# Fitting a minibinder to a DUF3081 protein

How can a helical binder cover a surface that mixes greasy side chains with acids? On this DUF3081 domain-containing protein, strands present Tyr38, Leu40, Phe42 and Ile50 alongside polar Glu24, Gln26 and His52. Loops add Leu48, Cys49 and the acidic Asp44, Glu47 and Glu83.

Target: MKHTLLRIANELNELILHSDARIECQFARHNDETFTVYLLHFDDRYELCISHLSISTNYSDEEAQEIYEQMKRVIAGEELINE

Starting binder, 70 residues: MSEKEKEGVELLEELFETGDYKEVAREIYKAGVKEMVKVVRSMTKSGEFSASQAFQAKIVVKRAEELEKQ

The two are predicted to dock like this:
Amino acid sequence: MKHTLLRIANELNELILHSDARIECQFARHNDETFTVYLLHFDDRYELCISHLSISTNYSDEEAQEIYEQMKRVIAGEELINE
Amino acid sequence: MSEKEKEGVELLEELFETGDYKEVAREIYKAGVKEMVKVVRSMTKSGEFSASQAFQAKIVVKRAEELEKQ
Repeated sequence: MKHTLLRIANELNELILHSDARIECQFARHNDETFTVYLLHFDDRYELCISHLSISTNYSDEEAQEIYEQMKRVIAGEELINE
Repeated sequence: MSEKEKEGVELLEELFETGDYKEVAREIYKAGVKEMVKVVRSMTKSGEFSASQAFQAKIVVKRAEELEKQ
């Protein structure tokens, strides 16, 4: 999963570079040695003007792919993150 | 005192009159959470928070909202 998350993080950064959406991508190591990729989306339509999606190394490949596809739609401005 | 504060005070007075102290406590927590949401939203929107600060504040506020519903 670590190599998959690295590939996803690199692809997200490339997509963010070409998007007008207010997005930040964070990559974090946790105390239990898991890694998480966070997508932060700033938009005034959210209750707190921010929402997020995440993928962790302990997720299944199916969960990771589904969330990654959602991240791409958010970066493209096609949808908001469900809260 | 704002109009919202007057409405809140009137509700608390009514609840104390009925003796429903669990409902009083619940309403106080709800009002506090609503004010916290306003502050965090404002600081996120104004840019006073960095992205990391806004993210952490959101986590705390969402946890408080979940506890409110219990």

All structures, and all verdicts on binding, come from computation rather than experiment. Each round makes replacements in the parent sequence, the best binder so far. Residues belong to the binder unless assigned to the target.

## Round 1: Val40Ile/Glu65Ala

Problem: Would adopting Val40Ile/Glu65Ala improve predicted binding?

Solution: No, it is a large setback, with no reliable pose. Val40 on helix 3 packs against target Leu48, while Glu65 on helix 4 lies near like-charged target Glu47. Isoleucine may crowd the first contact, but the two effects cannot be separated.

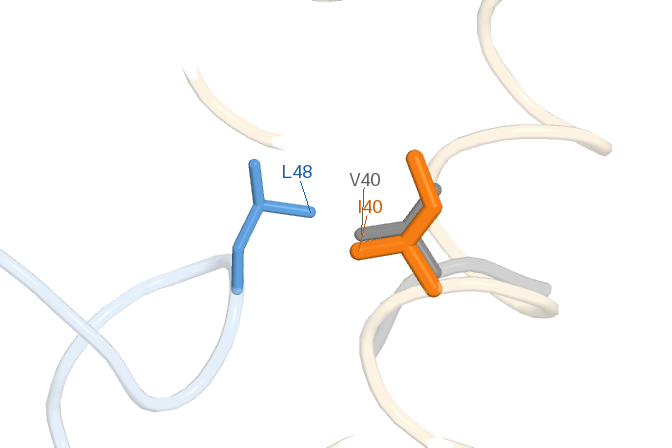
Val40Ile beside target Leu48, with old side chains gray, new ones orange and target residues blue. Each close-up shows one of several predicted models, with close polar atoms joined by dashes; some don't hold up in repeat predictions, and the text doesn't count them.

## Round 2: Lys58Gln/Glu65Leu

Problem: Is any binding benefit expected from Lys58Gln/Glu65Leu?

Solution: None; the pair is a predicted liability. Gln58 on helix 4 retains lysine's packing against target Leu48 and Ile50 and its hydrogen bond to target His52, but loses target Ser51. Leu65 only grazes target Glu47, and Lys62 moves its salt bridge from that acid to target Glu83.

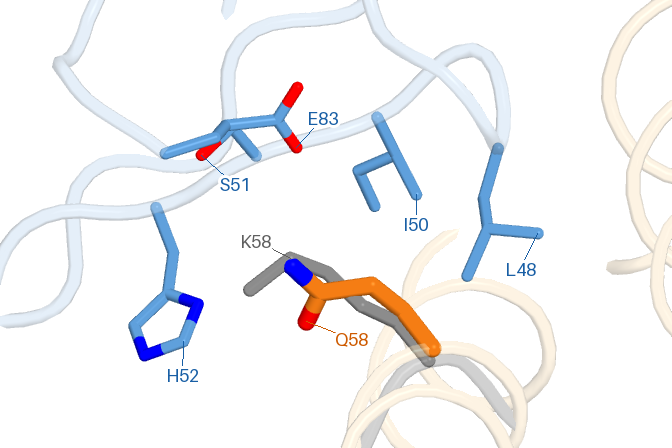
Lys58Gln with target Leu48, Ile50, Ser51, His52 and Glu83.

## Round 3: Lys58Arg/Lys62Ile

Problem: What happens to predicted affinity with Lys58Arg/Lys62Ile?

Solution: It falls sharply, leaving the pose uncertain. Isoleucine cannot reproduce Lys62's salt bridge from helix 4 to target Glu47, and arginine may fit poorly beside target His52.

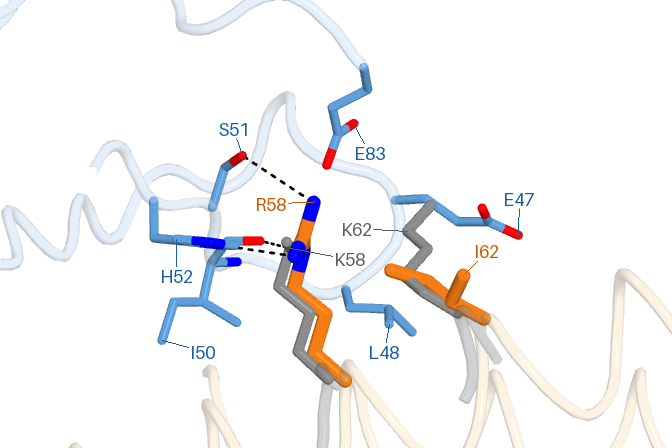
Lys58Arg/Lys62Ile near target Glu47, Leu48, Ile50 and His52.

## Round 4: Thr44Arg/Phe55Trp/Lys58His

Problem: Would Thr44Arg/Phe55Trp/Lys58His be preferred over the parent sequence?

Solution: No, the parent is predicted to bind far better, and the variant finds no dependable pose. Thr44 on helix 3 fits against target Phe42, Cys49 and Ile50, and Phe55 on helix 4 against target Tyr38, Leu40 and His52. Both become bulkier, suggesting crowding, while His58 shortens the reach toward target His52.

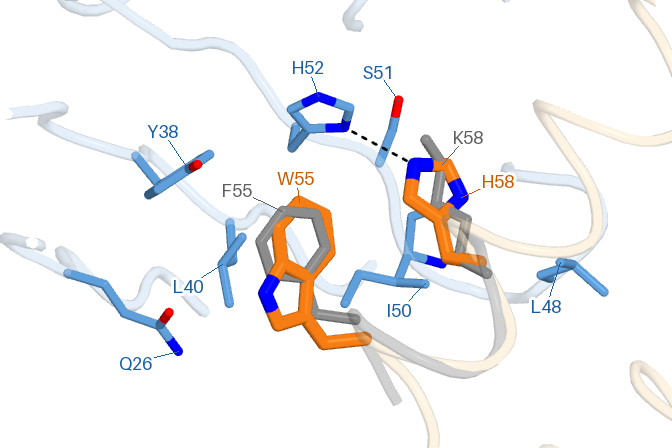
Phe55Trp/Lys58His with target Tyr38, Leu40, Ile50 and His52.

## Round 5: Val40Ala/Lys45Met/Ala51Leu

Problem: Does Val40Ala/Lys45Met/Ala51Leu destabilize the modelled association?

Solution: Yes, greatly, and no convincing pose remains. Ala40 offers target Leu48 less surface, and Met45 cannot keep lysine's salt bridge from helix 3 to target Asp44. Leu51 adds bulk on helix 4 where alanine meets target Phe42.

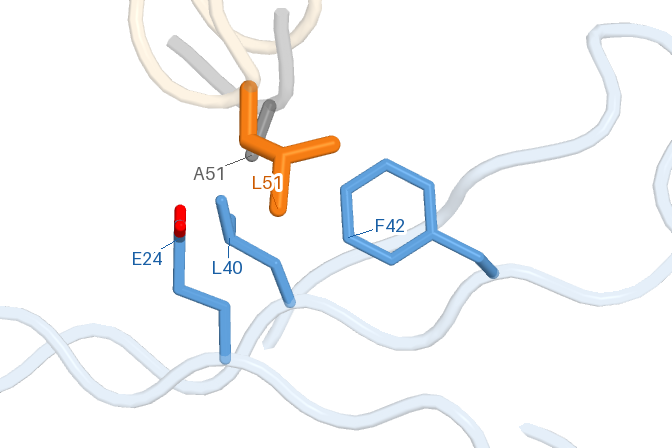
Ala51Leu near target Glu24, Leu40 and Phe42.

## Round 6: Arg41Val/Phe55Tyr/Ile59Phe

Problem: True or false: Arg41Val/Phe55Tyr/Ile59Phe boosts predicted affinity.

Solution: False; it drops steeply, without a settled pose. Arg41 on helix 3 packs against target Cys49 and hydrogen-bonds to the backbone of target Asp44, Tyr46 and Glu47, bonds a valine side chain cannot make. Tyr55 adds a hydroxyl, and Phe59 enlarges a helix 4 residue that just brushes target His52.

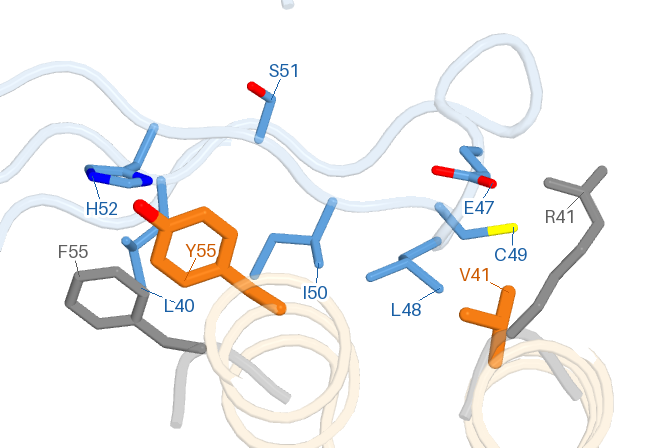
Arg41Val/Phe55Tyr laid onto the parent's pose, near target Leu40, Glu47, Cys49 and His52.

## Round 7: Arg41Phe/Phe55Tyr/Val61Phe

Problem: Would switching to Arg41Phe/Phe55Tyr/Val61Phe improve modelled binding?

Solution: No, it is a major setback, with no trustworthy pose. Phe41 also lacks arginine's hydrogen-bond donors, and Phe61 puts a ring on helix 4 where valine meets target Leu48. Tyr55 recurs, but never alone.

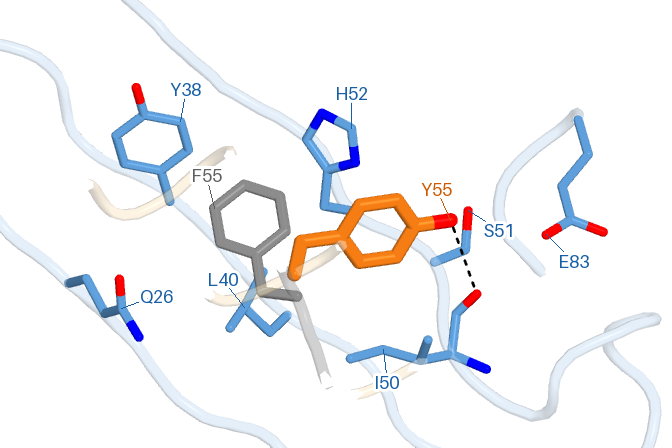
Phe55Tyr with target Tyr38, Leu40 and His52.

## Round 8: Arg41Lys/Ala51Pro

Problem: Does Arg41Lys/Ala51Pro bring any predicted benefit?

Solution: None; it is a severe liability and leaves the pose unresolved. Lysine preserves the charge facing the target loop, with fewer donors. Proline lacks a backbone NH and may disturb helix 4 beside target Phe42.

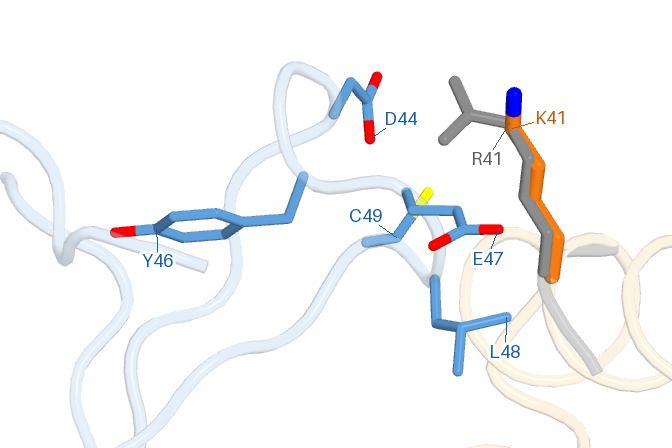
Arg41Lys beside target Asp44, Tyr46, Glu47 and Cys49.

## Round 9: Arg41His/Lys58Asn/Glu65Asn

Problem: How does computed affinity respond to Arg41His/Lys58Asn/Glu65Asn?

Solution: It plunges, and no firm pose emerges. Asn65 removes a charge near target Glu47, but His41 and Asn58 may be too short to reach target Cys49 and His52, respectively.

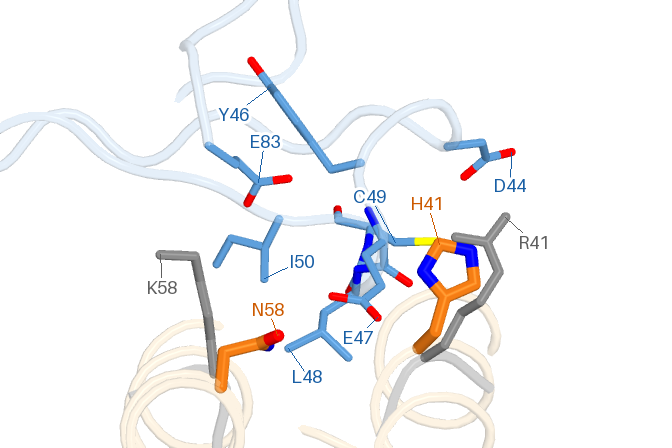
Arg41His/Lys58Asn laid onto the parent's pose, near target Asp44, Glu47, Cys49 and Ile50.

## Round 10: Ala51Val/Lys62Leu

Problem: Would Ala51Val/Lys62Leu be preferred for engaging the target?

Solution: No, predictions strongly favor the parent and cannot place the variant reliably. Valine adds branching beside target Phe42, and leucine cannot form a salt bridge with target Glu47. Either could be responsible.

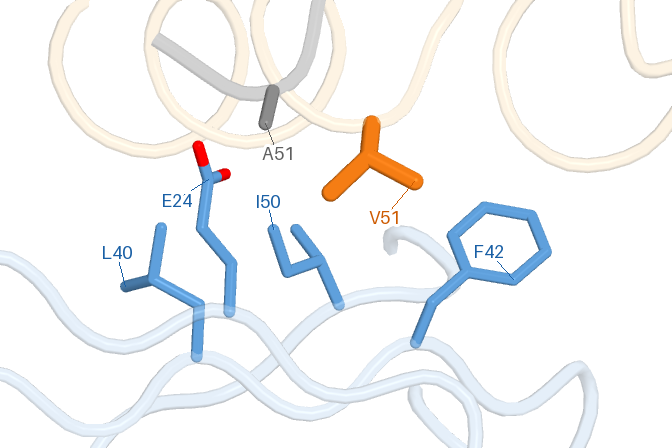
Ala51Val near target Glu24, Leu40, Phe42 and Ile50.

## Round 11: Val40Ile/Thr44Ser

Problem: Does Val40Ile/Thr44Ser make the predicted complex less stable?

Solution: Yes, much less, with no credible pose. Isoleucine again adds bulk at target Leu48, while serine removes a methyl group that probably helps cover target Phe42, Cys49 and Ile50.

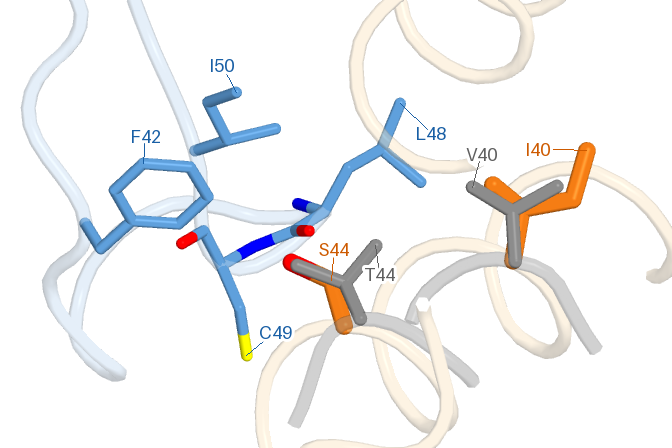
Val40Ile/Thr44Ser laid onto the parent's pose, with target Phe42, Leu48, Cys49 and Ile50.

## Round 12: Phe55Leu/Lys58Glu

Problem: True or false: Phe55Leu/Lys58Glu raises predicted affinity.

Solution: True, and both replacements enter the parent sequence. Leu55 still covers target Tyr38, Leu40 and His52. Glu58 loses target Ser51 but keeps packing against target Leu48 and Ile50 and hydrogen-bonding to target His52. Arg41 gains packing against target Leu48, and Ile59 against target His52, so the smaller leucine may let the helices settle closer. Gln58 had the same partners in round 2, so those contacts alone do not explain the gain.

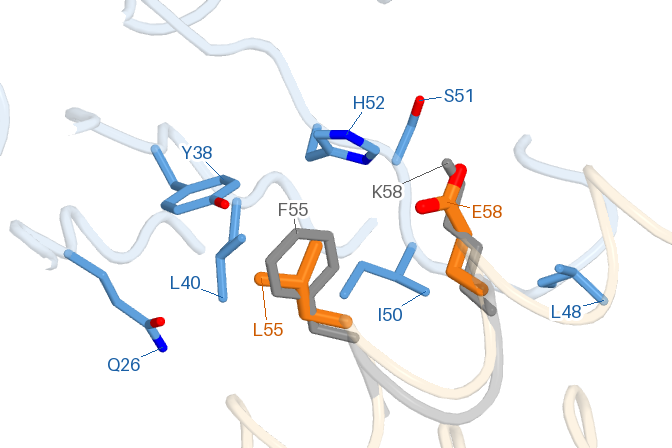
Phe55Leu/Lys58Glu with target Tyr38, Leu40, Leu48, Ile50 and His52.

## Round 13: Thr44Val/Ala51Ser

Problem: Would adopting Thr44Val/Ala51Ser improve predicted binding?

Solution: Yes, and both are carried forward. Valine exchanges threonine's hydroxyl for a methyl, which plausibly suits the same nonpolar partners, target Phe42, Cys49 and Ile50. Ser51 trades packing against target Phe42 for a hydrogen bond to target Glu24. Either change, or both, may help.

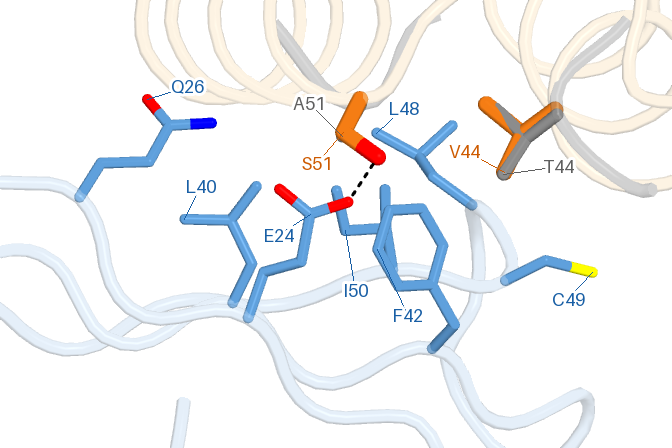
Thr44Val/Ala51Ser with target Glu24, Phe42, Cys49 and Ile50.

## Round 14: Tyr29Ala/Arg41Lys/Ser52Asn

Problem: Is any benefit expected from Tyr29Ala/Arg41Lys/Ser52Asn?

Solution: Yes, binding is predicted to improve, and all three join the parent sequence. On helix 4, Ser52 has by now only a glancing contact with target Gln26; the longer Asn52 makes a hydrogen bond. Position 29, on helix 2, has no steady contact before or after. Lys41 keeps target Cys49 but loses target Leu48 and the backbone hydrogen bonds. Those bonds are therefore dispensable here, which suggests proline was the trouble in round 8, although the parent differed.

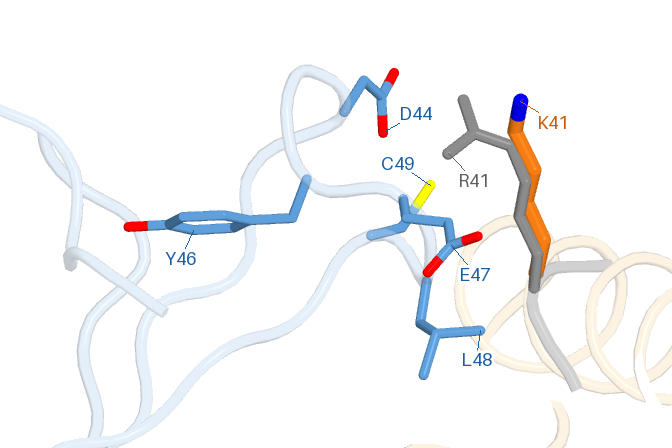
Arg41Lys with target Asp44, Tyr46, Glu47, Leu48 and Cys49.

## Round 15: Ala54Gly/Val61Ala/Glu65Ala

Problem: What does Ala54Gly/Val61Ala/Glu65Ala do to predicted affinity?

Solution: It falls heavily, and the pose becomes indeterminate. Ala54 and Val61 give up carbon that packs against target Phe42 and Leu48, and glycine may loosen helix 4. Removing the charge near target Glu47 does not compensate.

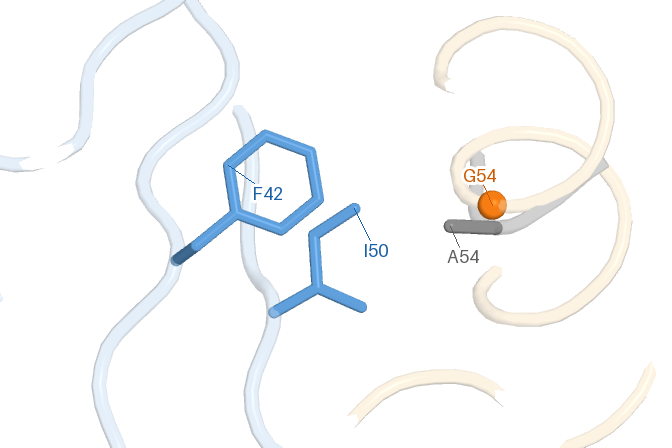
Ala54Gly beside target Phe42 and Ile50.

## Round 16: Ile59Val/Glu65Leu

Problem: Would Ile59Val/Glu65Leu be preferred over the parent sequence?

Solution: No; predicted binding is about equal, so the parent stays. Val59 only skims target His52, and Leu65 leaves target Glu47 without gaining a steady partner. Lost packing and relieved repulsion may cancel, or both may be minor.

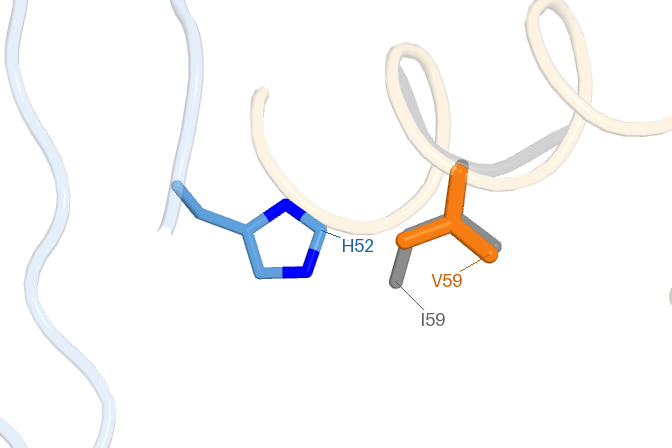
Ile59Val beside target His52.

## Round 17: Ser51Ile/Leu55His

Problem: Does Ser51Ile/Leu55His weaken the modelled association?

Solution: Yes, and the parent stays. Ile51 packs against target Glu24 and Phe42 but forfeits the hydrogen bond. His55 keeps leucine's partners, though its polar ring may suit them less, and Ile59 loses its packing against target His52.

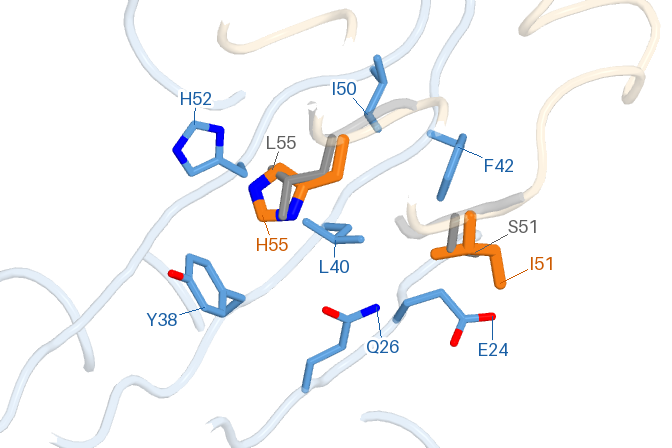
Ser51Ile/Leu55His with target Glu24, Tyr38, Leu40, Phe42 and His52.

## What this target wants

The best design comes from round 14. It carries Tyr29Ala/Arg41Lys/Thr44Val/Ala51Ser/Ser52Asn/Phe55Leu/Lys58Glu and is predicted to bind far better than the start, with a confidently modelled interface.

Final binder: MSEKEKEGVELLEELFETGDYKEVAREIAKAGVKEMVKVVKSMVKSGEFSSNQALQAEIVVKRAEELEKQ

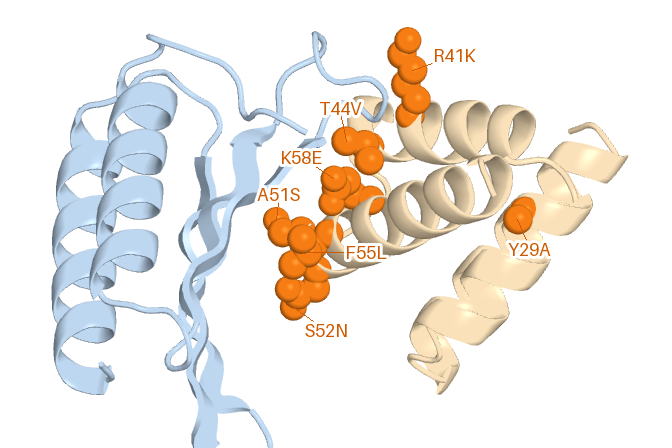
The final complex, with the target pale blue, the binder pale orange and side chains that differ from the start as orange spheres.

The predictions favor compact nonpolar side chains across helices 3 and 4. Val37, Val40 and Val61 surround target Leu48; Val44 covers target Phe42, Cys49 and Ile50; and Ala54 also meets target Phe42. Leu55 lies against target Tyr38, Leu40 and His52, with Ile59 touching the last of these.

They also favor polar groups of suitable reach: Ser51 for target Glu24, Asn52 for target Gln26, Glu58 for target His52 and Lys62 for target Glu47. Lys41 and Lys45 pack against target Cys49. Like charges seem tolerable, since Glu58 stays near target Glu83 and Glu65 near target Glu47.

The predictions disfavor variants with larger nonpolar residues at binder position 51, tyrosine, tryptophan or histidine at 55, a nonpolar residue at 62, or resized side chains at 40 and 61. Because every round combines replacements, these preferences remain inferences about any single position.